Student: The target is bacterial translation initiation factor IF-3: MRRNTKDTQRVNEAIRANVVRVIKSDGDQAGIMNVREALSLAAEEGLDLVEIAPNSDPPVCKIMNFGKYKFQQSKKAKDAKVKQKHVQVKEVKFRPRIDEHDFQTKVRHIRKFIGQGDKVRVFVHFRGREMAHRELGARLLGRVLEETQDIIQVEKHPSMEGNQMAMIVVGQEALTKGKAPKGKADEKSREVSDQPGK

The starting nanobody is: EVQLLESGGGEVQPGGSLRLSCAASGFTFSNYLMSWYRQAPGKQREWVSTITSRGYIIYAESVKGRFTISRDNAKNTLYLQMSSLRAEDTAVYYCAAFYPRGPPGSGPDYWGQGTLVTVKP

Computed backbone of the complex, before any changes:
């Protein structure tokens, strides 16, 4: 099934119904009338007759500037895409006593996600007695920052959140620039497949 | 040779304030993650606060809102401004440094000698 049905609005002579409910350009109802009368009303104002509710009985049409309406609809769809392309927050989990190899692997994940334009919640998870050694988390997060400082900045400072020490980092340009030149459509949430330590 | 020298300890009444300093030498101070620890009589040494090389700060919950860690990289000095002091804050306070690329999960690589803070009951 194709998803290109959004451009099927009927305008003026393309309206197939013989009887329509007409809404004037000021928003007041002009009533139910035949489509020819509706077209005449729109023409008298130098505007278009636009079918806005084709599934109503009778279909609802509005007298409006279709070029302006189409521009507004295109802008509204563009703005919705920008909102749907909002930055995803990926998570990267560390344990307090991670070895060097696993540490470097997770740093590479952080760099990858930042390069994709995502935010990254970087956290150290403490279990049981490990809560007495929160300094190990501070060291780990500090080292992550030092090894990624070329491409990141901190959006949310490191802090304890229950049994986790967490921060949020972003790309260095993400906070001050608009997203218009990104062009990243349909980017949905991506979950980093970090196990919770089991 | 690395040296960390704490100062500014002393006696204070409850609710009072003190500022601790830690003068560092023998390493590139601005590259190190720096921390304060404390050890109360008869207890294990505990972490108080950390400041990263870039100035990001983390506190233990017991001191959050009362203590402020800071650093002056031009003077190679770490600070701990303590306020609203309580009897439970009585301890020897230690300055500590972490080697920038040391093994993950290791404790501090360098320690100071400590400075005593006594909060009178």
């Amino acid at each position: 099934m194709r998803r290109n049905t959004k451009d099927t609005q009927r305008v003026n002579e393309a309206i197939r119904a013989n009887v329509v409910r007409v809404i004037k350009s000021d928003g007041d109802q002009a009533g139910i009338m035949n489509v020819r009368e509706a077209l005449s009303l729109a023409a008298e104002e130098g505007l278009d007759l636009v079918e806005i509710a084709p599934n109503s009985d009778p279909p609802v049409c509005k007298i409006m500037n279709f070029g302006k309406y189409k521009f507004q609809q295109s802008k509204k769809a563009k703005d919705a895409k920008v909102k749907q392309k909002h930055v995803q927050v990926k998570e990267v989990k560390f344990r307090p006593r991670i070895d060097e190899h696993d540490f470097q692997t997770k740093v590479r994940h952080i760099r990858k996600f930042i390069g994709q334009g995502d935010k990254v919640r970087v956290f150290v998870h403490f279990r049981g007695r490990e809560m007495a050694h929160r300094e190990l988390g501070a060291r780990l997060l500090g080292r992550v920052l030092e090894e990624t400082q070329d491409i990141i900045q901190v959006e949310k400072h490191p802090s304890m959140e229950g049994n986790q020490m967490a921060m949020i980092v972003v790309g260095q340009e993400a906070l001050t620039k608009g997203k218009a030149p990104k062009g990243k459509a349909d980017e949905k949430s991506r979950e980093v497949s970090d196990q919770p330590g089991k | 040779e690395v040296q960390l020298l704490e100062s500014g300890g002393g006696e204070v009444q409850p609710g009072g304030s003190l500022r601790l300093s830690c003068a560092a030498s023998g390493f590139t101070f601005s590259n190190y993650l720096m921390s304060w620890y404390r050890q109360a009589p008869g207890k294990q040494r505990e972490w108080v606060s950390t400041i990263t090389s870039r100035g990001y700060i983390i506190y233990a919950e017991s001191v959050k809102g009362r203590f402020t860690i800071s650093r002056d990289n031009a003077k190679n000095t770490l600070y701990l401004q303590m306020s609203s002091l309580r009897a439970e804050d009585t301890a020897v306070y230690y300055c500590a440094a972490f080697y920038p690329r040391g093994p993950p999960g290791s404790g501090p690589d360098y320690w100071g000698q400590g400075t005593l803070v006594t909060v009178k009951p």

Tutor: All structures and binding effects here are computed predictions, not laboratory measurements.

Student: Does predicted binding rise after the binder mutations p.Leu33Val/p.Ile58Gln/p.Tyr99Phe/p.Pro104Arg?

Tutor: No, it falls steeply against the parent, meaning the best design so far. In the parent, binder Leu33 and the Tyr99 backbone meet target Arg139, binder Ile58 rests on target Ala138, Pro158 and Met165, and binder Pro104 lies against target Ile98, Glu100 and Phe103. The variant cannot be placed reliably, and no single mutation can be blamed.

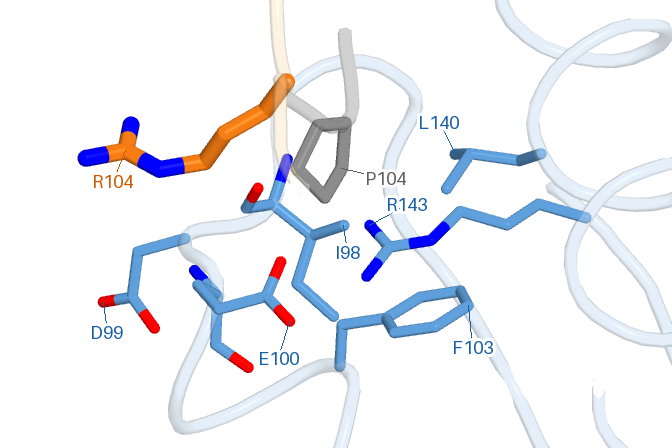
Binder p.Pro104Arg near target Ile98, Glu100 and Phe103, with the old side chain gray, the new one orange and target residues blue. In every panel, a dashed line is a polar contact in that particular model; a bond that most other predictions lack is treated as absent in the text.

Student: What's the predicted binding outcome of p.Ser53Arg/p.Phe98Glu/p.Gly102Tyr/p.Ser106Tyr?

Tutor: A large reduction. Beforehand, binder Ser53 grazes target Glu146, binder Phe98 leans on target Arg139, and the backbones of binder Gly102 and Ser106 hydrogen-bond to target Arg143 and Arg139 respectively. No trustworthy arrangement emerges afterward, and this trial cannot separate the mutations' effects.

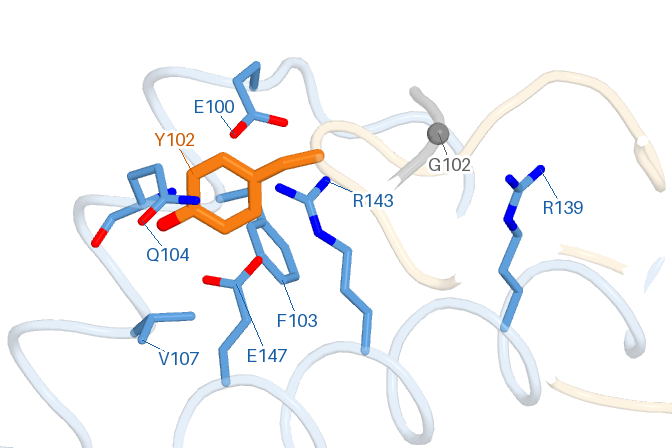
Binder p.Gly102Tyr, laid onto the parent's pose, near target Phe103, Arg139 and Arg143.

Student: Explain whether p.Arg54Thr gains or loses affinity compared with the parent.

Tutor: Neither; predicted affinity is about the same. In the binder's CDR2 loop, Thr54 keeps arginine's contact with target Gln149 and adds a hydrogen bond to it. The binder shifts, bringing its Arg101 against target Glu147 and its Trp47 away from target Arg134, so gains and losses may cancel.

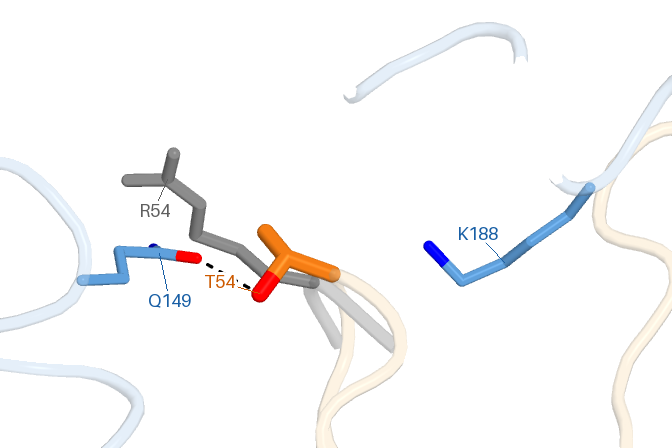
Binder p.Arg54Thr near target Gln149 and Lys188, with the parent laid onto the new pose.

Student: I'm curious whether p.Tyr56Glu leaves the target bound more firmly.

Tutor: No, about as firmly in the model. Like tyrosine, binder Glu56 lies against target Leu145, Val154 and His157, and it adds a hydrogen bond to that histidine. The aromatic ring seems dispensable here, but the extra bond brings no evident benefit.

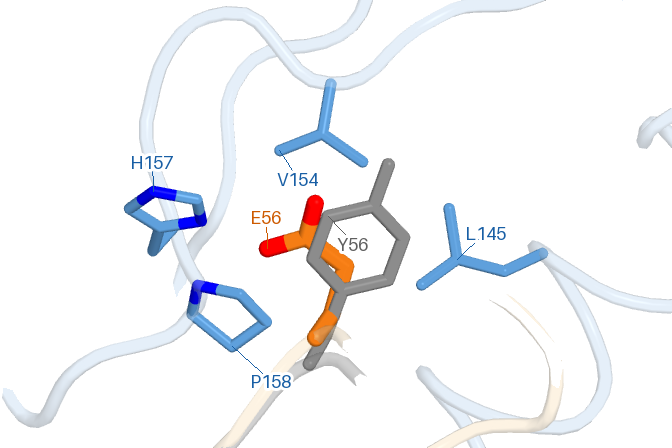
Binder p.Tyr56Glu beside target Leu145, Val154 and His157.

Student: What's the verdict on p.Pro100Tyr?

Tutor: Neutral. Predicted binding is essentially unchanged. Binder Pro100, in CDR3, only skims target Arg143 and Glu146, whereas tyrosine settles against Glu146. However, the binder moves, and target Arg139 loses its hydrogen bond to the binder's Gly107 backbone and its salt bridge to binder Asp109, perhaps offsetting the new packing.

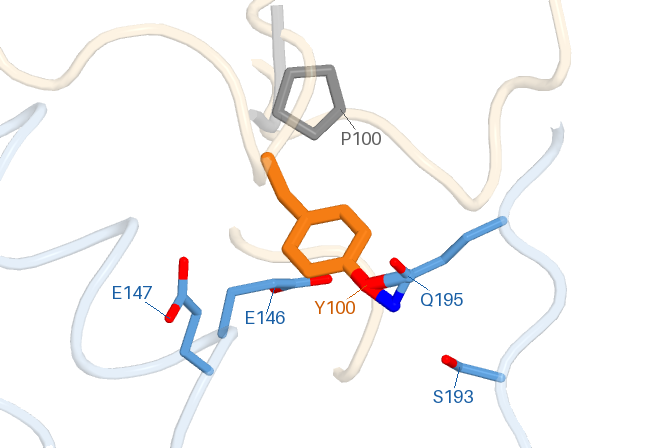
Binder p.Pro100Tyr near target Glu146 and Glu147.

Student: Determine whether binding rises after p.Ile58Thr.

Tutor: No, it is predicted to fall. Binder Ile58 spans target Ala138, Pro158 and Met165, while threonine reaches only Pro158. A smaller, more polar side chain probably covers this hydrophobic patch less well.

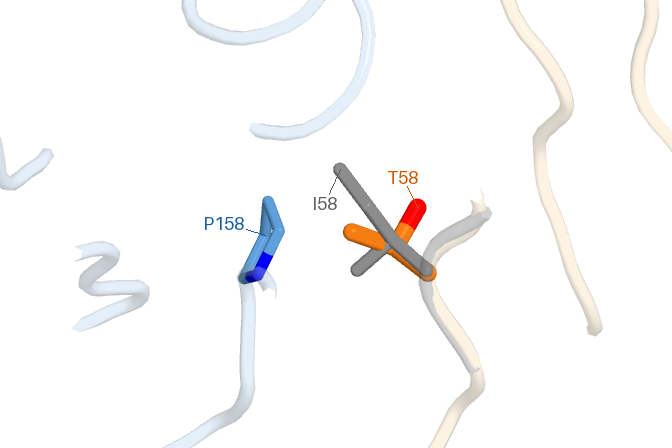
Binder p.Ile58Thr beside target Pro158, with the parent laid onto the new pose.

Student: What's the binding outcome of p.Pro104Leu?

Tutor: A predicted improvement, so this variant becomes the parent. Binder Pro104 touches target Ile98, Glu100 and Phe103; leucine keeps only Phe103. Target Arg139 also trades a hydrogen bond with the binder's Gly107 backbone for one with its Pro103 backbone. Leucine may fit the aromatic ring better or let CDR3 relax, but the contacts alone don't explain the gain.

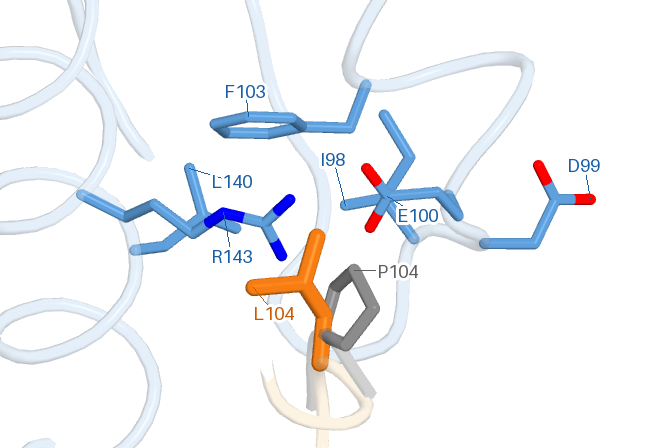
Binder p.Pro104Leu near target Ile98, Phe103 and Leu140.

Student: Does p.Leu33Met gain or lose affinity compared with this new parent?

Tutor: Neither; computed affinity is conserved. In this parent, binder Leu33 in CDR1 touches target Arg139 and Gly142, and methionine retains only Gly142. Binder Pro100 gains contact with target Glu146, and the binder's Gly107 backbone rejoins target Arg139. Binder Arg101 loses a salt bridge to target Glu147 but escapes the like charge of target Arg143. These exchanges appear to balance, and leucine stays.

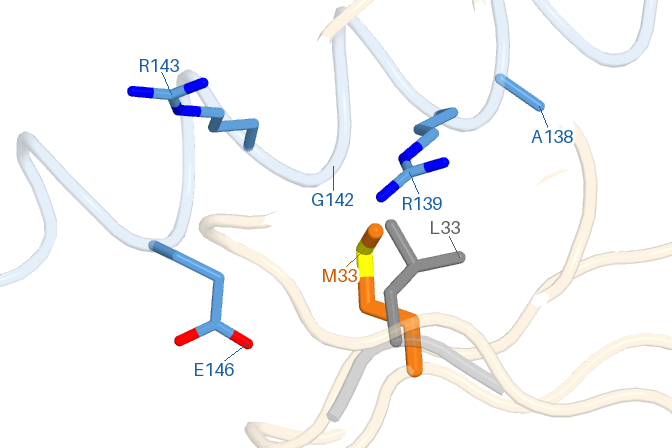
Binder p.Leu33Met near target Arg139 and Gly142.

Student: I'd like to know whether p.Ser53Gln holds the target more firmly.

Tutor: No, the predicted hold is much the same. Binder Ser53 now hydrogen-bonds to target Glu146 through backbone and side chain. Glutamine keeps a side-chain bond but loses the backbone one as the binder repositions. Its amide seems an adequate substitute, though it isn't carried forward.

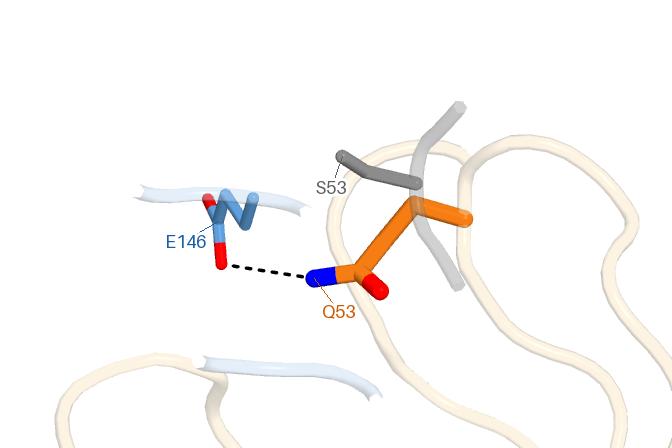
Binder p.Ser53Gln beside target Glu146.

Student: What's the verdict on p.Phe98Glu?

Tutor: Favourable: predicted binding improves, and this becomes the parent. Binder Glu98 still lies against target Arg139, as phenylalanine does, but adds salt bridges to Arg139 and Arg143. An acid plausibly suits these positive charges, a helical turn apart.

The binder's Tyr99 and Pro100 backbones also gain hydrogen bonds to target Arg143, and its Thr52 meets target Leu145. Binder Arg101 leaves target Arg143 and Glu147, and binder Pro103 loses its bond to target Arg139. The same mutation is part of the second trial, so a losing combination can hide a useful change.

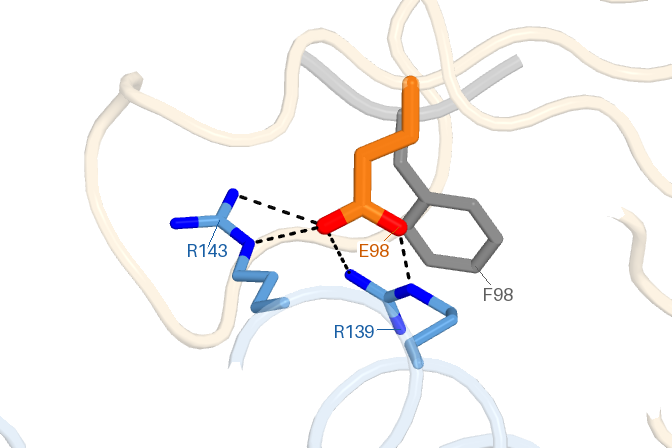
Binder p.Phe98Glu beside target Arg139 and Arg143.

Student: Does binding rise after p.Glu98Gln?

Tutor: No, it falls sharply in the prediction. Glutamine is similar in size but uncharged: it loses the salt bridges to target Arg139 and Arg143 and scarcely reaches Arg139. Backbone bonds from binder Tyr99 and Pro103 to target Arg143 go too, as does binder Glu61's packing against target Met160. With phenylalanine also behind glutamate, this points to negative charge as the useful feature.

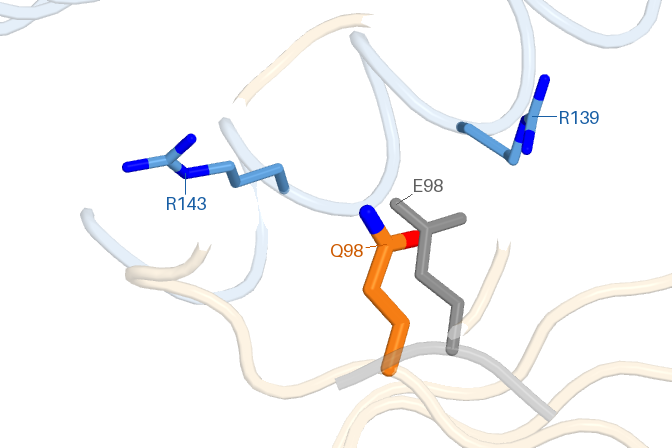
Binder p.Glu98Gln beside target Arg139 and Arg143.

Student: What's the outcome of p.Ile57Phe?

Tutor: No meaningful shift in predicted binding, so the parent stays. Binder Ile57 only brushes target Pro158. Phenylalanine reaches target His157 and Asp194, and binder Leu33 picks up target Glu146. Why the added contacts bring no gain is unclear.

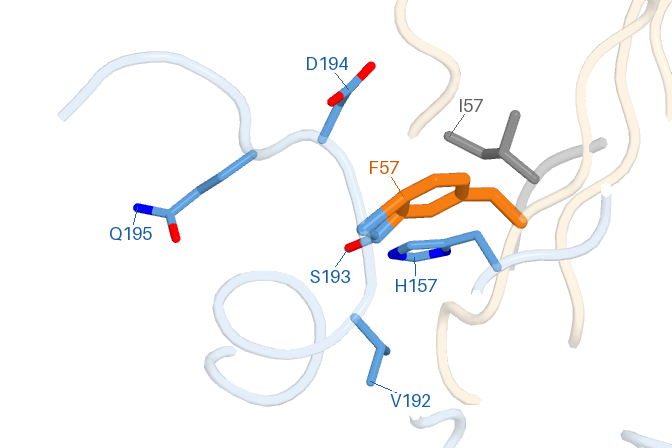
Binder p.Ile57Phe near target His157 and Asp194.

Student: Explain whether p.Ser53Arg alone gains or loses affinity.

Tutor: It loses a great deal of predicted affinity. Binder Arg53 keeps the backbone bond to target Glu146 and replaces serine's side-chain bond with packing and a salt bridge. Elsewhere, though, target Arg143 loses its salt bridge to binder Glu98 and its bond to the binder's Tyr99 backbone, while binder Thr52 leaves target Leu145. Since glutamine is tolerated in an earlier parent, arginine's charge or greater length may be unsettling more valuable contacts.

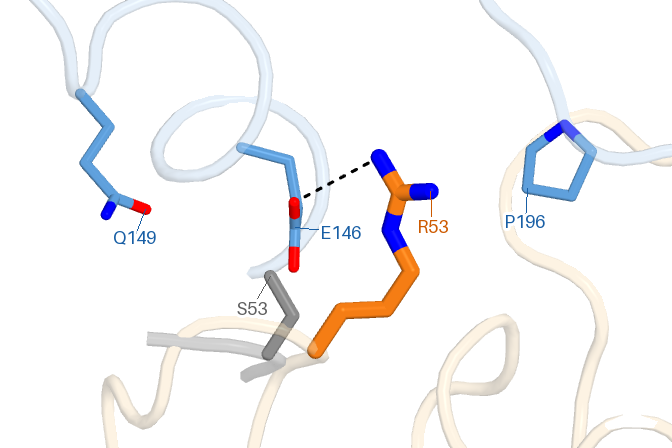
Binder p.Ser53Arg near target Glu146 and Gln149.

Student: I'm curious whether p.Ile58Gln binds the target more firmly than the parent does.

Tutor: No, far less firmly by prediction. Binder Ile58 sits on target Ala138 and Pro158; with glutamine, the complex is too uncertain to read contacts from. Together with the threonine result, this suggests the patch needs a hydrophobic partner. It may also account for some of the first trial's loss.

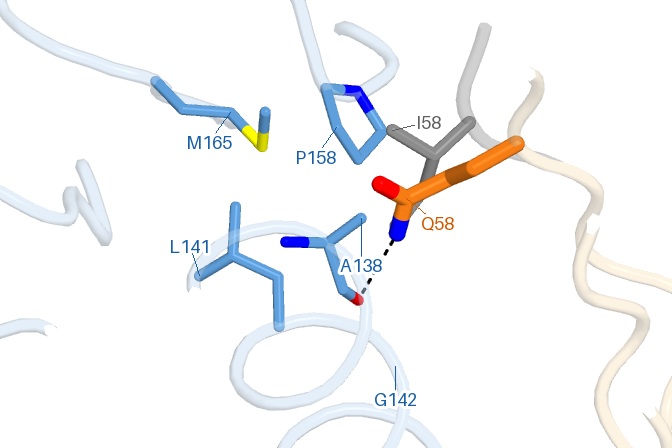
Binder p.Ile58Gln near target Ala138, Pro158 and Met165.

Student: What's the verdict on p.Pro100Gln?

Tutor: Unfavourable, with much weaker predicted binding. Binder Gln100 still touches target Glu146 but lacks proline's backbone bond to target Arg143. The binder shifts: its Leu33 moves from target Gly142 to Arg139, its Thr52 leaves target Leu145, its Trp47 meets target Arg134, and its Arg54 swaps a bond to the target's Gln149 backbone for contact with Glu146. Proline may hold CDR3 in shape for the Arg143 bond, which is absent from the earlier parent that tolerates tyrosine.

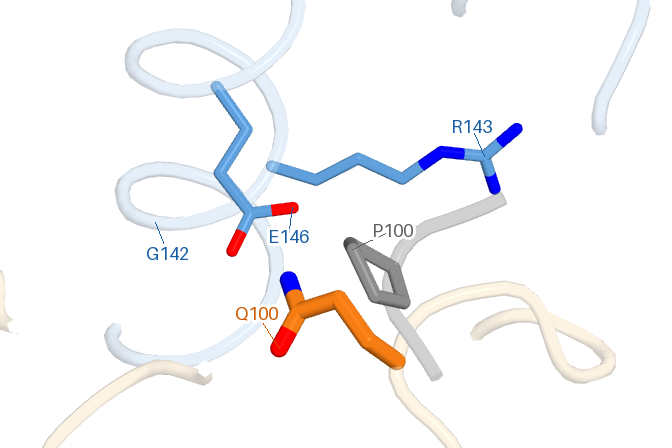
Binder p.Pro100Gln near target Gly142, Arg143 and Glu146.

Student: Determine whether binding rises after p.Leu33Phe/p.Thr50Leu/p.Tyr56Phe/p.Tyr99His.

Tutor: Yes, it is predicted to rise, and these mutations are kept. Binder Phe33 covers target Gly142, Arg143 and Glu146, where leucine meets only Gly142. Binder Leu50 rests on target Arg139, whereas threonine just grazes Ala138. Binder Phe56 keeps target Leu145 and exchanges Val154 for Gln149. Binder His99 loses the backbone bond to target Arg143 and makes no lasting contact.

Target Glu146 gains hydrogen bonds from binder Thr52 and the Arg54 backbone, plus packing from Arg54, but loses the bond from binder Ser53's side chain. Binder Thr52 leaves target Leu145, and binder Arg54 loses its bond to the target's Gln149 backbone. Fuller packing along the helix may explain the gain, but no mutation can be credited alone.

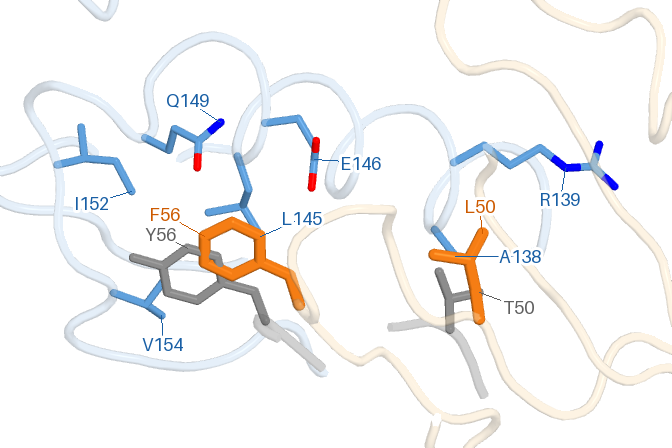
Binder p.Tyr56Phe/p.Thr50Leu near target Ala138, Arg139, Leu145 and Gln149.

Student: Which design is best overall?

Tutor: That one, with predicted binding far better than the start's. It carries p.Leu33Phe/p.Thr50Leu/p.Tyr56Phe/p.Phe98Glu/p.Tyr99His/p.Pro104Leu, and its interface is modelled with confidence.

Its sequence is: EVQLLESGGGEVQPGGSLRLSCAASGFTFSNYFMSWYRQAPGKQREWVSLITSRGFIIYAESVKGRFTISRDNAKNTLYLQMSSLRAEDTAVYYCAAEHPRGPLGSGPDYWGQGTLVTVKP

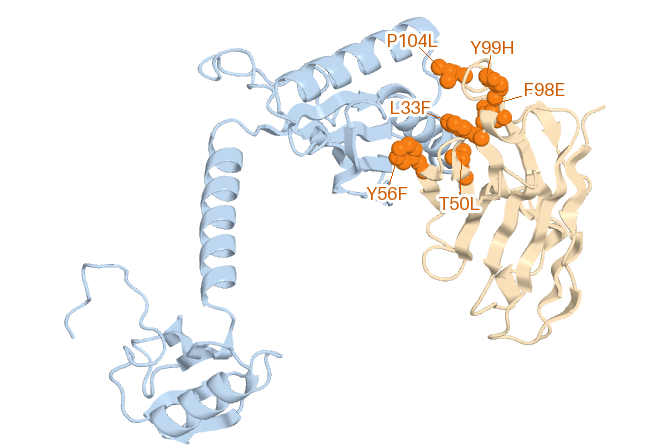
The whole final complex, with the target pale blue, the binder pale orange and side chains that differ from the start as orange spheres.

Student: What does this target want from a binder?

Tutor: The predictions favour an acid at binder position 98, facing target Arg139 and Arg143, although only the Arg139 salt bridge persists in the final design. They also favour hydrophobic side chains on either side: binder Ile58 on target Ala138 and Pro158, and binder Leu104, which ends up against target Ile98, Phe103 and Leu140. Proline suits binder position 100, bonding through its backbone to target Arg143, and a neutral polar residue suits binder position 53, beside target Glu146. Binder Phe33, Leu50 and Phe56 line the helix, but are supported only as a group with His99.

In the binder, the predictions argue against polar residues at 58, glutamine at 98 or 100, and arginine at 53. Single changes at 33, 54, 56 and 57 make little difference. Above all, they favour preserving the network around target Arg139 and Arg143 over adding an attractive contact that disturbs it.